The surface this binder covers is mostly one face of a helix near the target's C-terminus, along with the loop after it and the end of a neighboring helix. The target is a phage gp6-like head-tail connector protein from Lactobacillales, and the binder is a 77-residue helical minibinder. All structures and binding outcomes here are computed, with no experiment behind them.

Target sequence: MNVEVIVTDELLKKFKARMKIFHTAEDDDLKDILAASKRDVLSLVGSTAETDERTTELILNRSRYVYNDRLEFFHEHFQSIIFDLSLEYATDLDGDVDADQSTV

Starting binder: SKEKEARDRRLGLVLNRLEKPAKFLQNDPYATEEEAQKLMRVVKKYKAKNPDAKPSLLELIEKIMKMIAEVIERLRQ

This is the structural model for those sequences.
């Protein structure tokens, strides 16, 4: 893993709001879920996609699936988004969406 | 040349990143042939644009293409 995973207070707050969790009793467990989800998603789509809001949504959705004991369905349900995002960021170094426009 | 070295370095970065969607499709029972063919087209484009890439990069291209071909073969079974 070449990128350290940081679960910000903002990410935890956003997740709790989505799950309608208004107490702090599970905060340590929720942070562990989010950290595992962030590691998994970034390993799939690439660390350069970390700031993309689609990546954040994948992290939140994976964490929801973990929390609800549905993790085995996450990849089936999100596979097309994961693939598209990973491919998009794999080729972003060219910066040319026209594809074959080579300068050299 | 310095230009070729820079192109090889950038190609290596792209190929390392392309392994991620290739491995994802390889391990995904819900992969589609459309996705695999899309990825194959991308890898073949990089192969075609870099015929003089250093041997280690050509090997990586072939590795990735083999991974994708195996996915396509699986999906056609």
């Amino acid at each position: 893993m070449n990128v350290e995973v940081i679960v910000t207070d903002e990410l935890l707050k956003k997740f709790k709001a989505r799950m309608k969790i208004f107490h702090t009793a599970e905060d340590d467990d929720l942070k562990d879920i989010l950290a595992a989800s962030k590691r998994d998603v970034l390993s799939l789509v690439g660390s350069t996609a970390e700031t993309d809001e689609r990546t954040t949504e994948l992290i939140l959705n994976r964490s929801r699936y973990v929390y609800n004991d549905r993790l085995e369905f996450f990849h089936e349900h999100f596979q097309s988004i994961i693939f598209d995002l990973s491919l998009e960021y794999a080729t972003d170094l060219d910066g040319d969406v026209d594809a074959d426009q080579s300068t050299v | 040349s310095k230009e070729k070295e820079a192109r090889d370095r950038r190609l290596g970065l792209v190929l390392n990143r392309l392994e991620k969607p290739a491995k994802f499709l390889q391990n995904d029972p819900y992969a589609t042939e459309e996705e695999a063919q899309k990825l194959m087209r991308v890898v073949k484009k990089y192969k075609a644009k870099n015929p003089d890439a250093k041997p280690s990069l050509l090997e990586l291209i072939e590795k990735i293409m083999k991974m994708i071909a195996e996915v396509i073969e699986r999906l056609r079974q």

Each variant is made from, and compared with, the incumbent, meaning the best design so far. Mutations are always in the binder.

K20E reverses a charge on the binder's first helix, where Lys20 hydrogen-bonds to the backbone of target Ser43 and rests against Gly46. Predicted affinity is essentially unchanged, so the starting design stays. Glu20 only grazes target Ser86, while binder Tyr30 and Tyr46 pick up contacts. Either the lysine contributes little or those gains offset its loss.

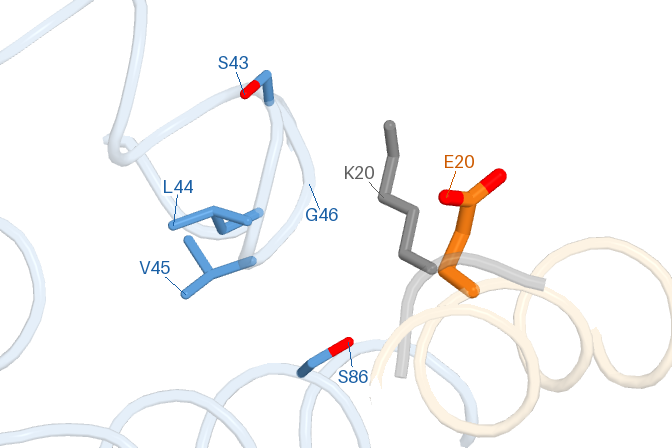
K20E near target Ser43, Gly46 and Ser86, with the old side chain gray, the new one orange and target residues blue. The close-ups each come from a single predicted structure, whose polar contacts are dashed; a bond that most other predictions lack is treated as absent in the text.

L13W enlarges a first-helix leucine that touches target Leu93. The calculation has no real preference, and the mutation is dropped. Trp13 finds no lasting partner, which suggests that this leucine's contact is dispensable.

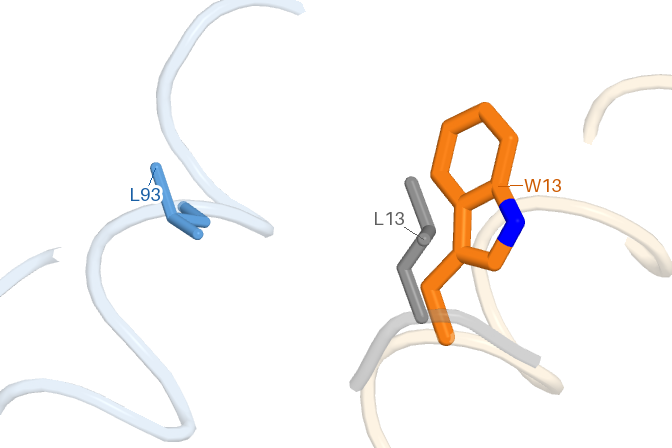
L13W beside target Leu93.

P21I replaces a first-helix proline lying against target Phe83 and Ser86. It is predicted to improve binding, and the variant becomes the incumbent. Ile21 keeps both contacts and adds target Leu87. Binder Arg17 also gains a hydrogen bond to the backbone of target Leu44, though binder Leu18 and Lys20 lose some packing. Isoleucine probably fills this hydrophobic spot better, and removing proline may steady the helix.

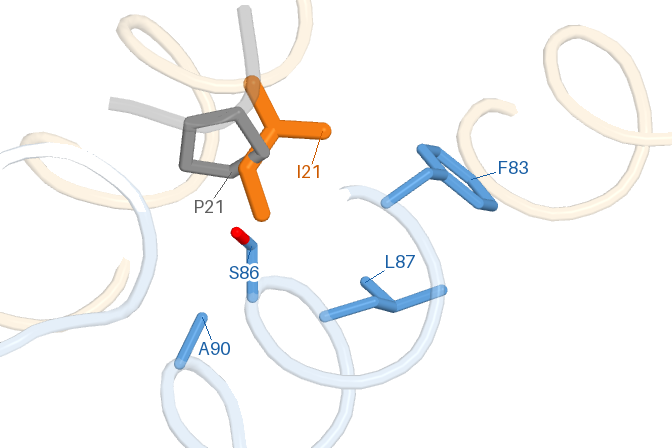
P21I with target Phe83, Ser86, Leu87 and Ala90.

A6Y+I21N changes binder Ala6, which has no regular target contact, and Ile21, which touches target Phe83, Ser86 and Leu87. Predicted affinity is far lower. The binder cannot be placed reliably, so there are no new contacts to read. Burying a polar amide against hydrophobic side chains is a plausible cause, but Tyr6 may share the blame.

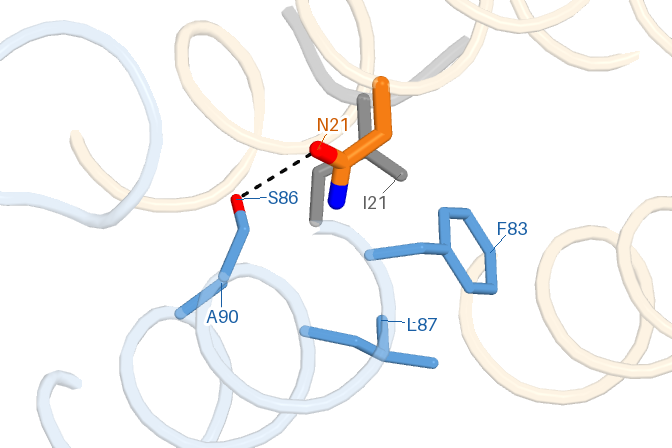
I21N with target Phe83, Ser86, Leu87 and Ala90.

V42R puts a long, charged side chain on the second helix, where valine meets target Leu87. The variant is predicted to bind more weakly. Arg42 still touches Leu87, reaches target Thr91 and forms a salt bridge with Asp98, but binder Phe24 loses target Leu44. An exposed salt bridge competes with water and may not repay the disturbed packing.

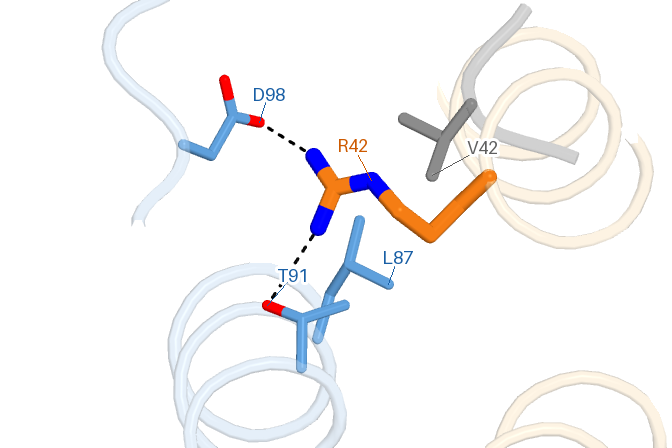
V42R with target Leu87, Thr91 and Asp98.

L39Y swaps a second-helix leucine in contact with target Phe83 for an aromatic residue. The calculation strongly disfavors it and gives no trustworthy bound arrangement. The likely trouble is that a rigid ring and its hydroxyl do not fit where the leucine sits.

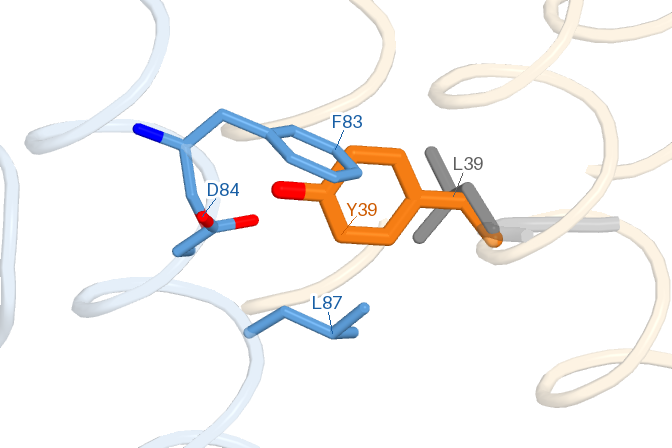
L39Y, overlaid on the earlier design's pose, near target Phe83, Asp84 and Leu87.

V14Y alters a first-helix valine that lies against target Leu93 and Asp94. It is predicted to impair binding severely. Tyr14 retains only Leu93, and binder Arg17 trades its hydrogen bond to the backbone of target Leu44 for one to Tyr89. The added bulk may shift how this helix sits.

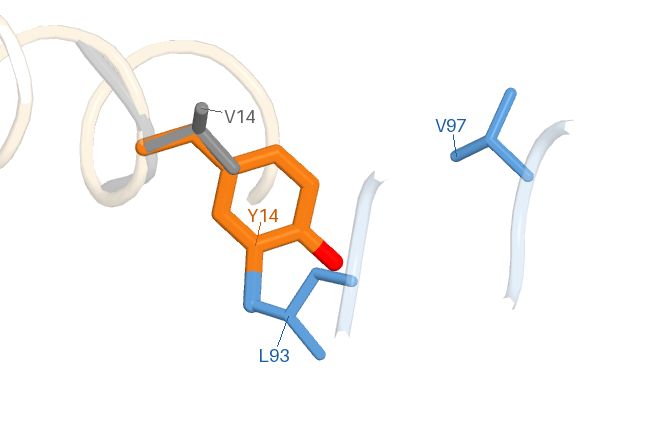
V14Y near target Leu93 and Val97, with the old binder overlaid on the new pose.

R17M+Y46M changes both contacting helices. Binder Arg17 hydrogen-bonds to the backbone of target Ser43 and Leu44 and lies across Ala90 and Leu93, while binder Tyr46 touches target Asp94. Predicted affinity is much lower. Met46 keeps the Asp94 contact, and Met17 meets target Tyr89, Ala90 and Leu93 without hydrogen bonding. Binder Tyr30 also loses its bond to target Glu76. Losing arginine's polar tip is a reasonable explanation, though the pair cannot establish it.

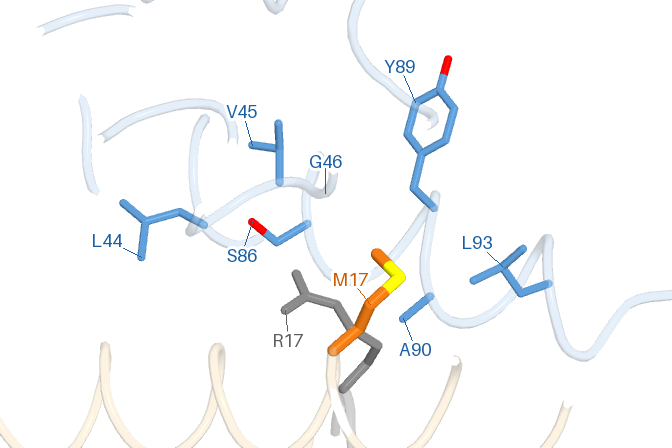
R17M among target Leu44, Val45, Tyr89, Ala90 and Leu93.

I21T+E35M replaces the isoleucine facing target Phe83, Ser86 and Leu87, plus a second-helix glutamate that hydrogen-bonds to target Gln79 and touches Phe83. This variant is disfavored by the calculation. Thr21 keeps Phe83 and hydrogen-bonds to Ser86 but gives up Leu87. Met35 rests against target Gln79, Ser80 and Phe83 with no hydrogen bond. Either loss could account for the result.

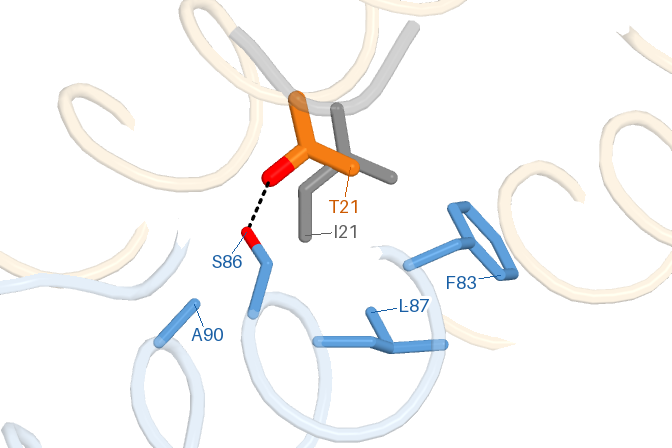
I21T with target Phe83, Ser86, Leu87 and Ala90.

V14Q+L25M changes the first helix where Val14 meets target Leu93 and Asp94 and where Leu25 meets target Phe83. The pair is predicted to impair binding. Met25 preserves its contact, whereas Gln14 only brushes target Ala90, Thr91 and Asp92. Binder Arg17 loses its bond to target Leu44, and binder Phe24 comes away from target Gln79 and Ile82. The whole helix seems to sit less well, though neither mutation can be singled out.

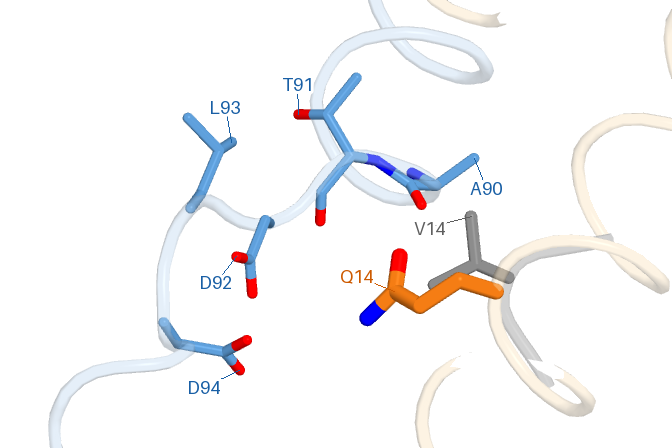
V14Q beside the target stretch from Ala90 to Asp94.

E35I puts a branched hydrophobic residue in place of the glutamate that bonds to target Gln79 and touches Phe83. The variant is predicted to bind far more weakly. Ile35 touches both but cannot make the hydrogen bond, and binder Tyr30, Leu39 and Val42 lose interactions with target Glu76, Phe83 and Leu87, respectively. The polar link may help seat the second helix.

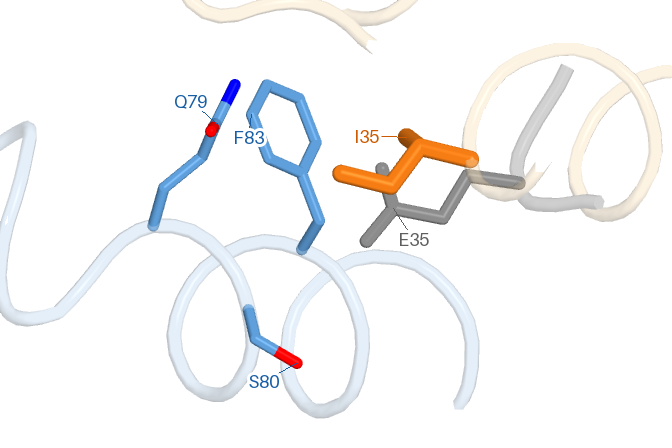
E35I with target Gln79, Ser80 and Phe83.

R17H shortens the residue that spans from target Ala90 and Leu93 to the backbone of Ser43 and Leu44. Predicted affinity is lower. His17 hydrogen-bonds to target Ser86 and the Val45 backbone and touches Tyr89 and Ala90, but not Leu93. Histidine apparently supplies some of arginine's polar chemistry without its reach.

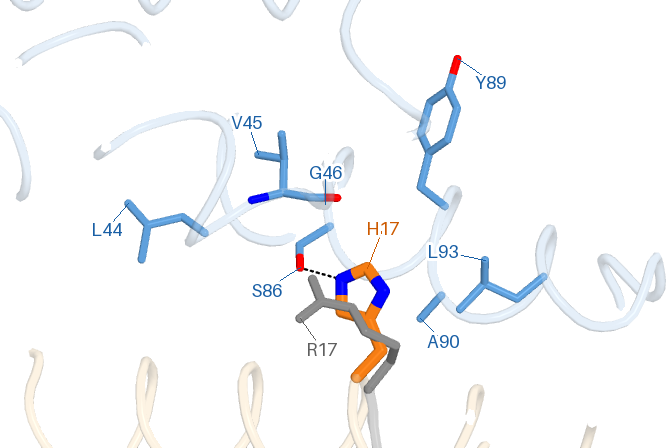
R17H among target Val45, Ser86, Tyr89, Ala90 and Leu93.

I21Y brings a large ring to the position facing target Phe83, Ser86 and Leu87. It is strongly disfavored by the calculation, and no dependable complex emerges. Tyrosine is probably too big for a site that accommodates proline and isoleucine.

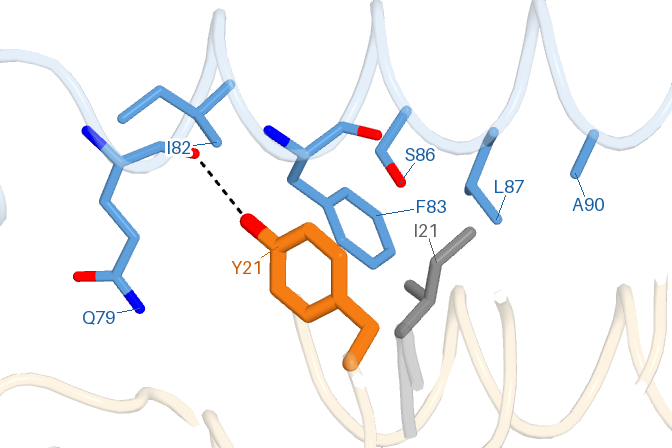
I21Y with target Gln79, Ile82, Phe83, Ser86 and Leu87.

V14M+R17W replaces the valine on target Leu93 and Asp94, together with the arginine bonded to the backbone of target Ser43 and Leu44. The variant is predicted to bind more weakly. Met14 moves to target Thr91, while Trp17 lies against target Val45, Gly46 and Ala90 and bonds to the Ser86 backbone. Neither touches Leu93, and the original backbone bonds are gone, which may outweigh new polar contacts from binder Glu35 and Lys45. The two mutations' effects cannot be separated.

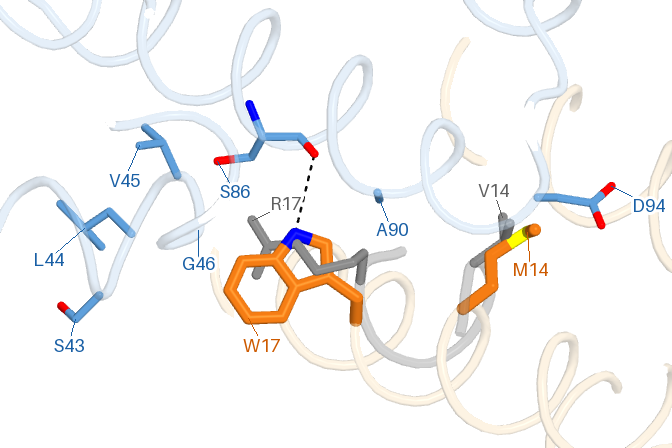
V14M+R17W with target Val45, Gly46, Ser86, Ala90 and Asp94.

E35Q+E59A removes two negative charges. Binder Glu35 bonds to target Gln79 and touches Phe83, while Glu59, on the binder's third helix, has no consistent target contact. The variant is predicted to bind more tightly and becomes the incumbent. Gln35 makes the same contacts and Ala59 stays off the interface, so contacts do not explain the gain. Less repulsion from an acidic target is plausible, and either mutation could provide that.

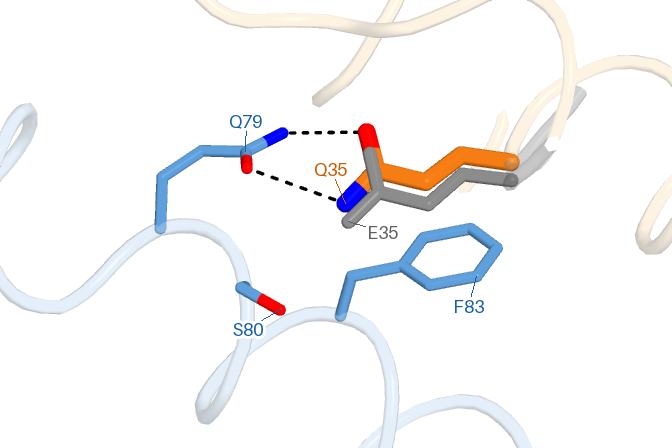
E35Q with target Gln79, Ser80 and Phe83.

R17I replaces an arginine that now bonds to the backbone of target Leu44 and Val45 while lying across Ala90 and Leu93. Predicted affinity is far lower. Ile17 keeps the nonpolar contacts but loses the hydrogen bonds, and a salt bridge gained between binder Lys38 and target Asp84 does not compensate. Packing alone appears insufficient at this position.

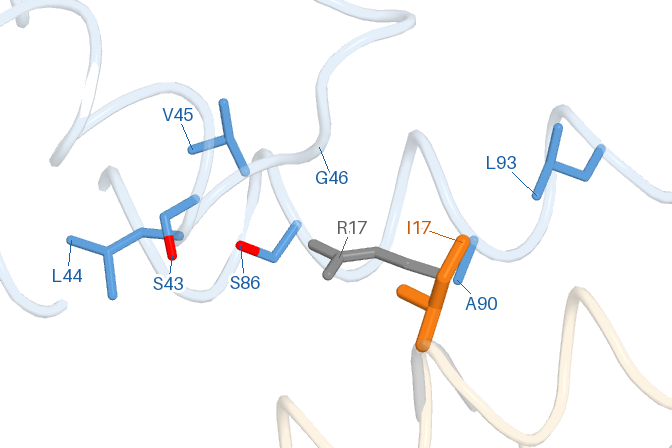
R17I among target Leu44, Val45, Ala90 and Leu93.

The best design overall carries P21I+E35Q+E59A and is predicted to bind much more tightly than the start, with a confidently modelled interface.

Final binder: SKEKEARDRRLGLVLNRLEKIAKFLQNDPYATEEQAQKLMRVVKKYKAKNPDAKPSLLALIEKIMKMIAEVIERLRQ

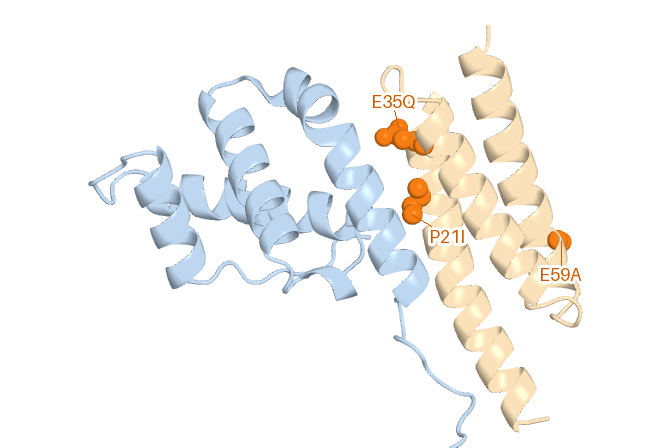
The final complex, with the target pale blue, the binder pale orange and side chains that differ from the start as orange spheres.

The predictions favor a binder that covers target Phe83 and Leu87 with closely fitting hydrophobic side chains, here Ile21, Phe24, Leu25, Leu39 and Val42. Isoleucine is the best residue tried at 21, where the polar alternatives appear only in disfavored pairs. Phe24 is never varied, so its role rests on its modelled contacts.

Around that patch, the calculation favors hydrogen bonding. Binder position 17 does best with arginine, whose stem lies on target Ala90 and Leu93 while its tip reaches the backbone around Leu44. Variants that keep some backbone bond there lose less than those with none. Position 35 suits a polar residue that bonds to target Gln79, with glutamine favored when accompanied by Ala59. Binder loop residues Asp28 and Tyr30, also unvaried, add hydrogen bonds around target His75, Glu76 and Gln79.

The predictions argue against tyrosine at binder positions 14, 21 and 39, arginine at 42, and purely hydrophobic side chains at 17 or 35.